# Designing a nanobody against an SRPBCC family protein

A glutamate sits on a strand of an SRPBCC family protein from Amnibacterium, offering a charged hydrogen-bond partner among threonines and valines. Our starting nanobody is modelled against this surface. The structures and binding effects described here are all computed rather than measured, and may be mistaken.

Target sequence: MLISRPTVGPSATAFARSPLPPAVLLTRIADYPIPDMFVGWRMFPAVTAVDDETWDHVGAARVHRLADGGQVLETMVEHVPGHGFAYELTGFTDVFGKLVHGVRGEWSVSPDGDGSLARWTWEFAPRRFRRTLMALVVGPLWGVYMRRMIAAVTAAVSQEPAPRA

Starting nanobody: EVQLVESGGGVVQPGGSLRLSCAASGFTISGAILYWYRQAAGIERELIASIDNKENIYYVDSVKGRFTISRDNSENTMYLQMNSLRAEDTGLYYCASYRSIFEVEYDAEYRYWGQGTLVTVSS

Co-folded model of the target and the binder:
Amino acid sequence: MLISRPTVGPSATAFARSPLPPAVLLTRIADYPIPDMFVGWRMFPAVTAVDDETWDHVGAARVHRLADGGQVLETMVEHVPGHGFAYELTGFTDVFGKLVHGVRGEWSVSPDGDGSLARWTWEFAPRRFRRTLMALVVGPLWGVYMRRMIAAVTAAVSQEPAPRA
Amino acid sequence: EVQLVESGGGVVQPGGSLRLSCAASGFTISGAILYWYRQAAGIERELIASIDNKENIYYVDSVKGRFTISRDNSENTMYLQMNSLRAEDTGLYYCASYRSIFEVEYDAEYRYWGQGTLVTVSS
Repeated sequence: MLISRPTVGPSATAFARSPLPPAVLLTRIADYPIPDMFVGWRMFPAVTAVDDETWDHVGAARVHRLADGGQVLETMVEHVPGHGFAYELTGFTDVFGKLVHGVRGEWSVSPDGDGSLARWTWEFAPRRFRRTLMALVVGPLWGVYMRRMIAAVTAAVSQEPAPRA
Repeated sequence: EVQLVESGGGVVQPGGSLRLSCAASGFTISGAILYWYRQAAGIERELIASIDNKENIYYVDSVKGRFTISRDNSENTMYLQMNSLRAEDTGLYYCASYRSIFEVEYDAEYRYWGQGTLVTVSS
């Protein structure tokens, strides 16, 4: 199961709590508009557009367009409804494509008291001779950005109450 | 050289059936997510079905209950059984594949496309 796979490359993880039930939180995170989440930070470009694509099954694929003129393909590679999903980012056309072959992202949710804990992990697949740079510089900075993004998204999606059971 | 080659397209009357095949060479499909897309004249290519390496299957609503995707890893081939065909199903049918970058050598291609096979549904 890729959702529980240990990372073997440079990685970053972020967490956030929500009063929503886990399955509701996961659905709202998966449905959250990518450009509203990836607004840009430091050297990391915003996502300005994403192809209209259903994002609820393994094999779902959509292109992200970046503010620096780059783009990347996102493919869902694992989906456990109500628990989590994993995706890969491949085919970066900007400078980030010179650093990595791609990225694996993973979202999971679990019960936490009366609410939920969301976990978000990125694992980088560094190109030849980029591992140290990714591990010591780019990955840690991306982790800071992730922690800001997960906090904002979780707060936004948690403002609406869960549907009644 | 990696190739995906579709076959089984043709002309059929409404309500008829066709079976498409997608044969892979130059790589094994066992670890791949496999797709059928279709493209009608003047329209962008659209996903219609997918099957992953664990045989989890997705269909768009317009083909659910009529089309069946399957894979035979020992023959390195994917299939699309198309029943109850309608005029709106007419188009060029493509197969495609995706393999995880964490399951192949980093320099290997992660996505391949076939050239398509034509399906015409006409009375």

Residues are numbered sequentially along each chain, without an antibody numbering scheme. The target's glutamate is E88, and the binder's CDR3 loop hydrogen-bonds to it through Y98, S100 and the backbone of I101. The CDR1 and CDR2 loops meet the target around H57, V58 and G59. Each mutant is made from, and compared with, the parent sequence, meaning the best design so far.

## 1. Y106->F

Binder Y106, in CDR3, rests against target H101. In the Y106->F mutant, predicted recognition of the target is intact. Phenylalanine keeps the same contact, suggesting that the hydroxyl adds little. With no clear gain, the parent sequence stays.

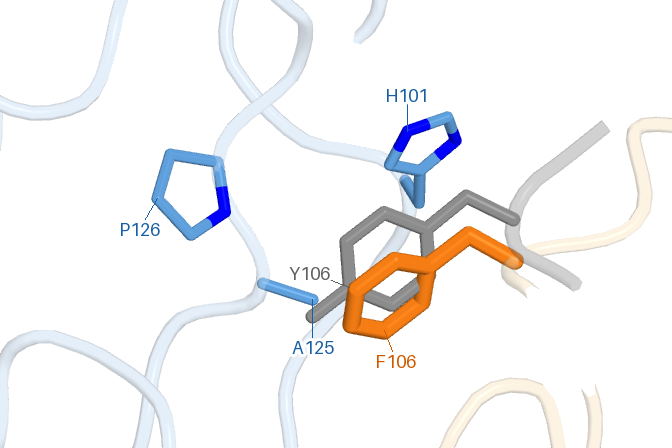
Y106->F, with the old side chain in gray, the new one in orange, and target H101, A125 and P126 in blue. The close-ups each come from a single predicted structure, whose polar contacts are dashed; the text goes by what most predictions agree on, which may be fewer bonds.

## 2. Y98->N/F102->L

In CDR3, Y98 touches target T75 and hydrogen-bonds to E88, while binder F102 lies against target V103, R104, E123 and A125. Y98->N/F102->L greatly weakens predicted binding and is discarded. No reliable binding pose emerges. Shrinking both aromatic side chains probably removes too much packing, though neither change can be blamed alone.

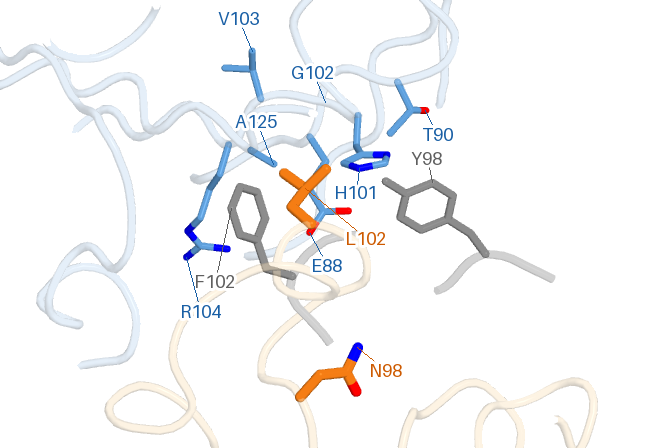
Y98->N/F102->L near target E88, T90, V103, R104 and A125.

## 3. Y35->H/Y110->I

CDR1's Y35 touches target G59 and hydrogen-bonds to its backbone, and CDR3's Y110 leans on target T90. Y35->H/Y110->I yields a binder predicted to be looser, so the parent sequence stands. Both new residues keep their neighbours, but the hydrogen bond disappears and binder I33 loses target G59. Histidine may be too short to make that bond.

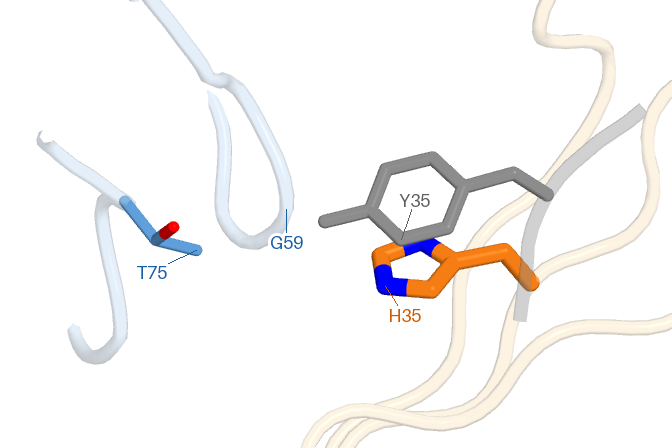
Y35->H beside target G59 and T75.

## 4. Y58->T/Y110->H

Binder Y58, in CDR2, lies against target H57, and binder Y110 against target T90. In the Y58->T/Y110->H mutant, predicted recognition is far poorer, and the pair is dropped. Threonine finds no lasting partner, although histidine still meets T90. Binder I101 and F102 also lose target T90 and V103, respectively. Either replacement could be unsettling the fit.

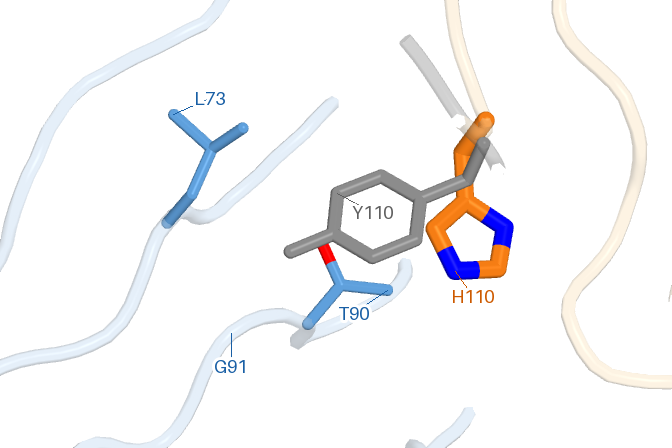
Y110->H beside target L73, T90 and G91.

## 5. Y110->I

This mutant changes only Y110, the binder ring on target T90. Y110->I weakens predicted binding and is not kept. Isoleucine still touches T90, but contacts shift elsewhere: binder I101 trades target T90 for A125, and binder I33 loses target G59. A branched side chain seems a poor substitute for the flat ring, which could also account for mutant 3.

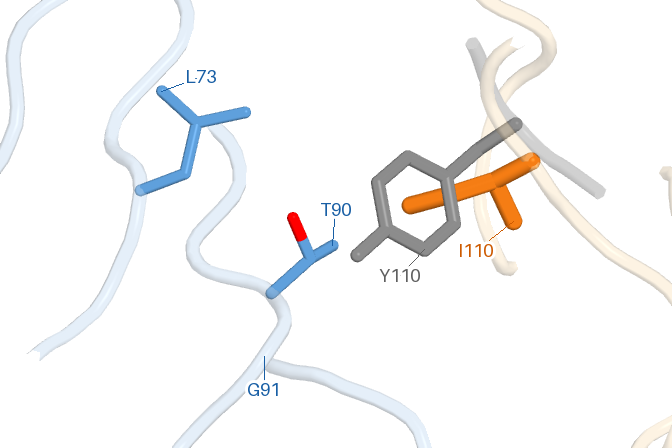
Y110->I beside target L73, T90 and G91.

## 6. V104->L/A108->G

Neither V104 nor A108, both in the binder's CDR3, touches the target consistently. V104->L/A108->G yields a binder predicted to be tighter, and it becomes the parent sequence.

The new residues make no steady contact either. However, binder F102, Y110 and R111 gain target E88, G91 and L73, respectively, while binder I33 loses target V58 and V77. Glycine's flexibility or leucine's extra bulk may let the loop settle differently.

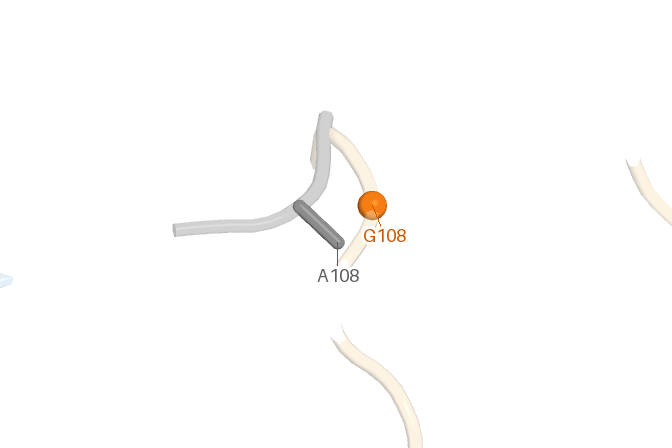
A108->G, with no target residue close enough to be drawn.

## 7. Y110->A

Binder Y110 now spans target L73, T90 and G91. In the Y110->A mutant, predicted recognition is far poorer, so tyrosine stays. The nanobody cannot be placed with confidence, probably because a methyl group cannot cover the surface that the ring does.

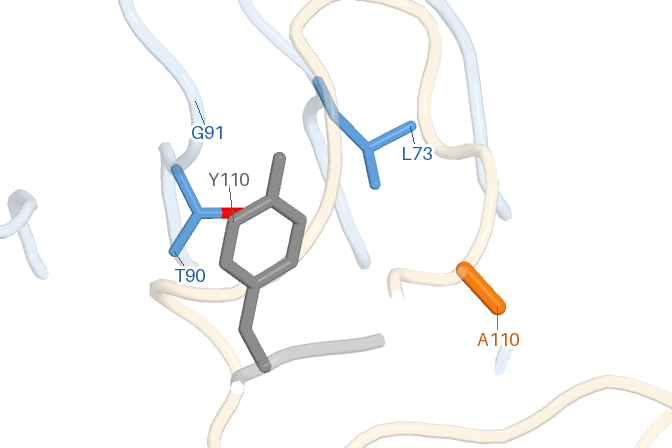
Y110->A, laid onto the parent's pose, with target L73, T90 and G91.

## 8. F102->W/Y110->P

Binder F102 nestles among target E88, G102 to R104 and E123 to A125, while binder Y110 covers the patch around target T90. F102->W/Y110->P sharply weakens predicted binding and is rejected. No dependable pose results. Tryptophan may be too bulky, but proline, which removes a ring and constrains the backbone, could be enough to explain the loss.

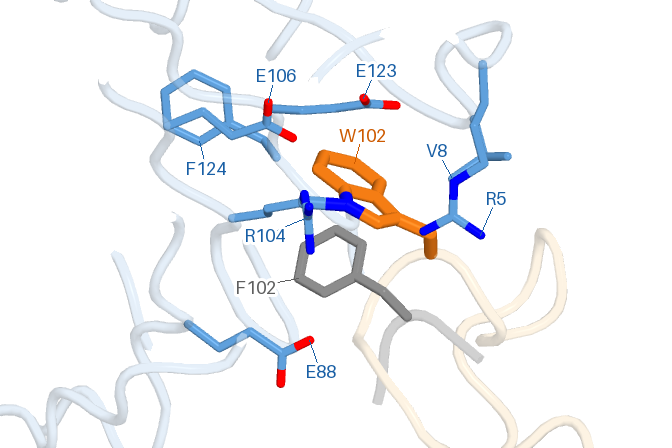
F102->W among target R5, V8, E88, R104, E123 and F124.

## 9. Y110->F/R111->K

These CDR3 neighbours both touch target L73, with Y110 also reaching target T90 and G91. Y110->F/R111->K yields a binder predicted to be much looser, leaving the parent sequence in place. Although both changes are conservative, the pose becomes uncertain. The tyrosine hydroxyl or arginine's broad charged tip may matter, but there are no reliable contacts to tell us which.

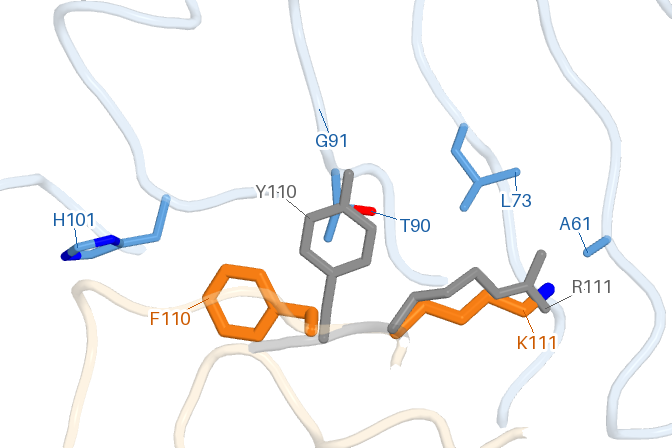
Y110->F/R111->K near target A61, L73, T90, G91 and H101.

## 10. S100->R

Binder S100 hydrogen-bonds to target E88. In the S100->R mutant, predicted recognition is poorer, and serine is retained. Arginine lies against target V77 and E88 and forms a salt bridge with E78. Meanwhile, binder I101 rearranges its contacts and binder F102 loses target E88 and G102. The new charge pair apparently does not repay the cost of fitting a long side chain here.

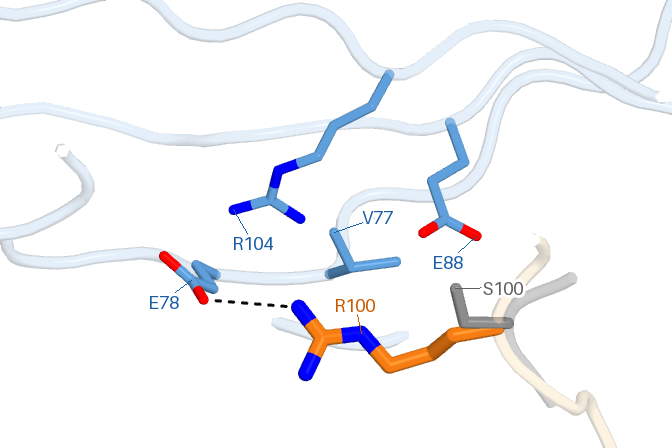
S100->R with target V77, E78, E88 and R104.

## 11. Y98->A

Binder Y98 combines packing against target T75 with a hydrogen bond to E88. Y98->A severely weakens predicted binding and is set aside. No trustworthy pose remains. As with the asparagine in mutant 2, a short side chain probably cannot do both of tyrosine's jobs.

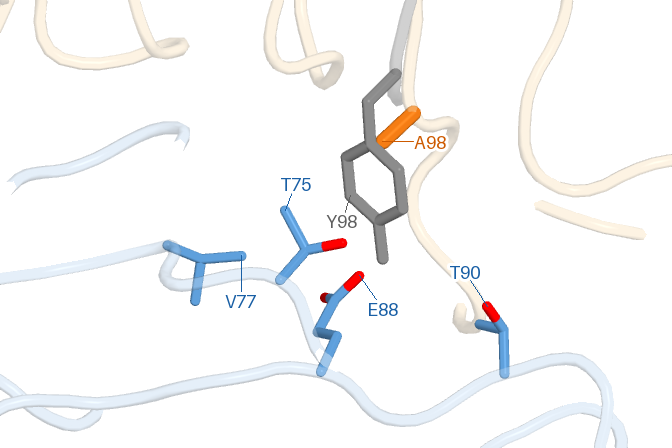
Y98->A with target T75, V77, E88 and T90.

## 12. R111->V

Binder R111 rests on target L73. R111->V yields a binder predicted to be looser and is not carried forward. Valine only grazes L73. Binder F102 loses target E88 and G102, although the backbone of binder I101 regains its bond to E88. A hydrophobic side chain that branches close to the backbone may shift the loop unfavorably.

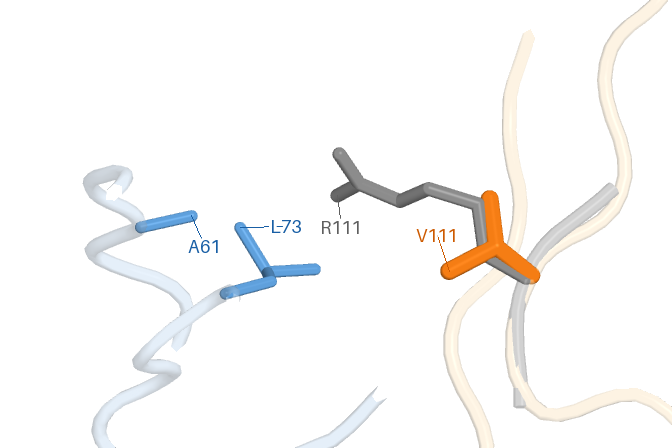
R111->V beside target A61 and L73.

## 13. E103->D/R111->Q

CDR3's E103 has no regular partner on the target, whereas R111 contacts target L73. In the E103->D/R111->Q mutant, predicted recognition is better, making this the new parent sequence.

Aspartate also lacks a steady contact, and glutamine only brushes L73, much as valine does. The contacts therefore do not explain the gain, and neither change can take the credit alone.

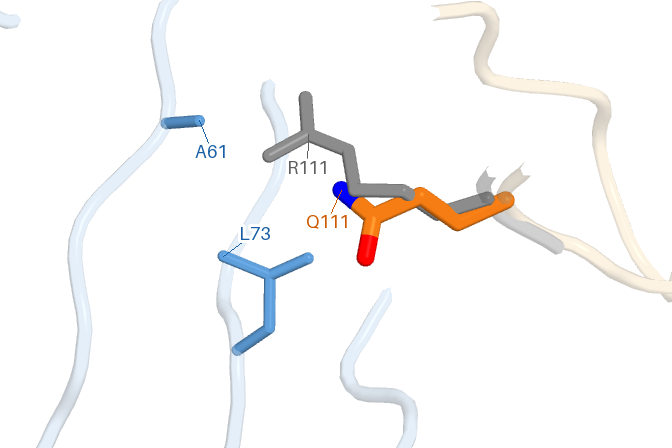
R111->Q beside target A61 and L73.

## 14. F102->W/Y110->P

The changes from mutant 8 return on the new parent sequence. Binder F102 now reaches target R5 and V8 as well, and binder Y110 still covers target L73, T90 and G91. F102->W/Y110->P greatly weakens predicted binding and is discarded. Again there is no convincing pose, suggesting that the revised loop is no more tolerant of this pair.

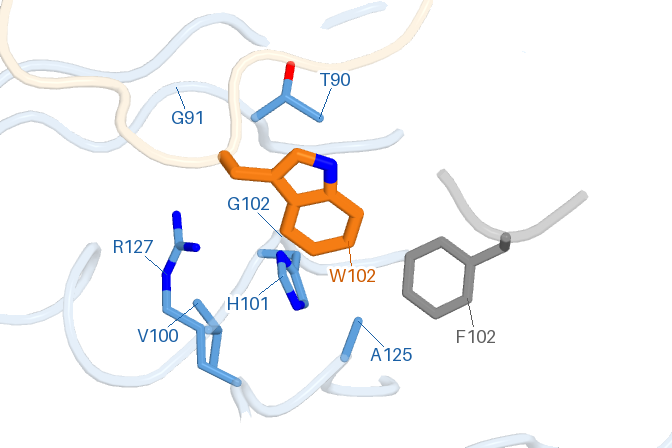
F102->W, laid onto the parent's pose, with target T90, G91, H101, G102 and A125.

## 15. Y58->A/Y110->F

Binder Y58 now hydrogen-bonds to target T54 besides touching H57, while binder Y110 keeps its patch around target T90. Y58->A/Y110->F yields a binder predicted to be looser, so both tyrosines stay.

Alanine retains H57 but loses the hydrogen bond. Phenylalanine holds target T90 and G91 but gives up L73, which binder Y98 picks up. Either loss could contribute.

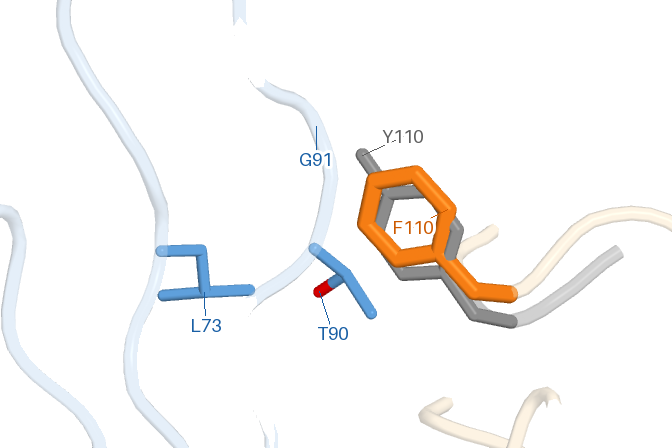
Y110->F beside target L73, T90 and G91.

## 16. D52->Y

Binder D52, in CDR2, sits against target V58. D52->Y improves predicted binding and is kept. Tyrosine maintains that contact, and binder N56 now joins it on V58. An aromatic ring probably suits valine's hydrophobic surface better than a carboxylate, which is costly to shield from water.

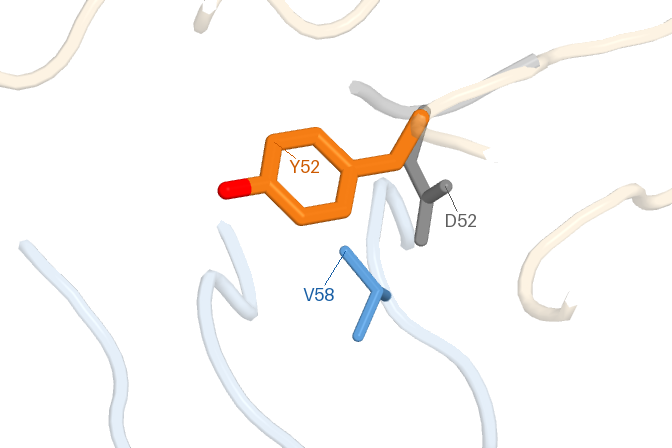
D52->Y beside target V58.

## What this target wants

Mutant 16 is the best design overall, carrying D52->Y/E103->D/V104->L/A108->G/R111->Q. It is predicted to bind far better than the starting nanobody, with a confidently modelled interface.

Final nanobody: EVQLVESGGGVVQPGGSLRLSCAASGFTISGAILYWYRQAAGIERELIASIYNKENIYYVDSVKGRFTISRDNSENTMYLQMNSLRAEDTGLYYCASYRSIFDLEYDGEYQYWGQGTLVTVSS

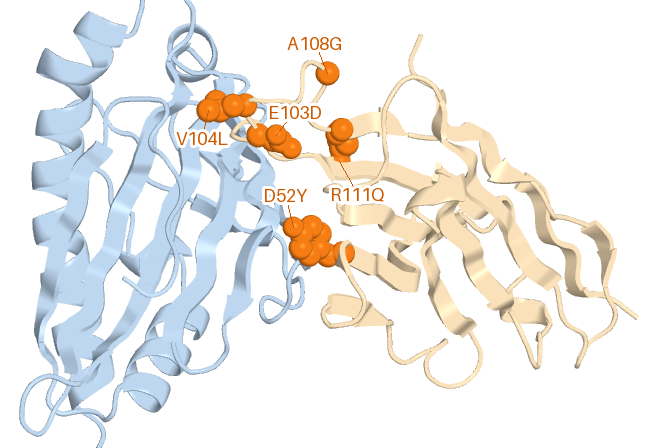
The final complex, with the target in pale blue, the binder in pale orange, and side chains that differ from the start as orange spheres.

The predictions favor a CDR3 that offers hydrogen bonds to target E88 and surrounds them with aromatic packing. On the binder, that means tyrosine at 98, a small polar serine at 100 and the backbone of I101. Binder F102 lies across the target strands bearing R104 and E123, while binder Y110 covers target T90. Every mutant replacing Y98, F102 or Y110 fares worse, although F102 is never changed alone.

Around target H57 to G59, the favored design has tyrosines at binder positions 35, 52 and 58, with only the benefit at 52 shown in isolation. The predictions also favor the binder pairs L104 with G108, and D103 with Q111. Of these, only L104 makes a steady contact in the final complex, with target V8.

The changes to avoid, on this computed evidence, are removing the rings at binder positions 98 and 110, placing valine at 111, and putting arginine at 100, even though it adds a salt bridge.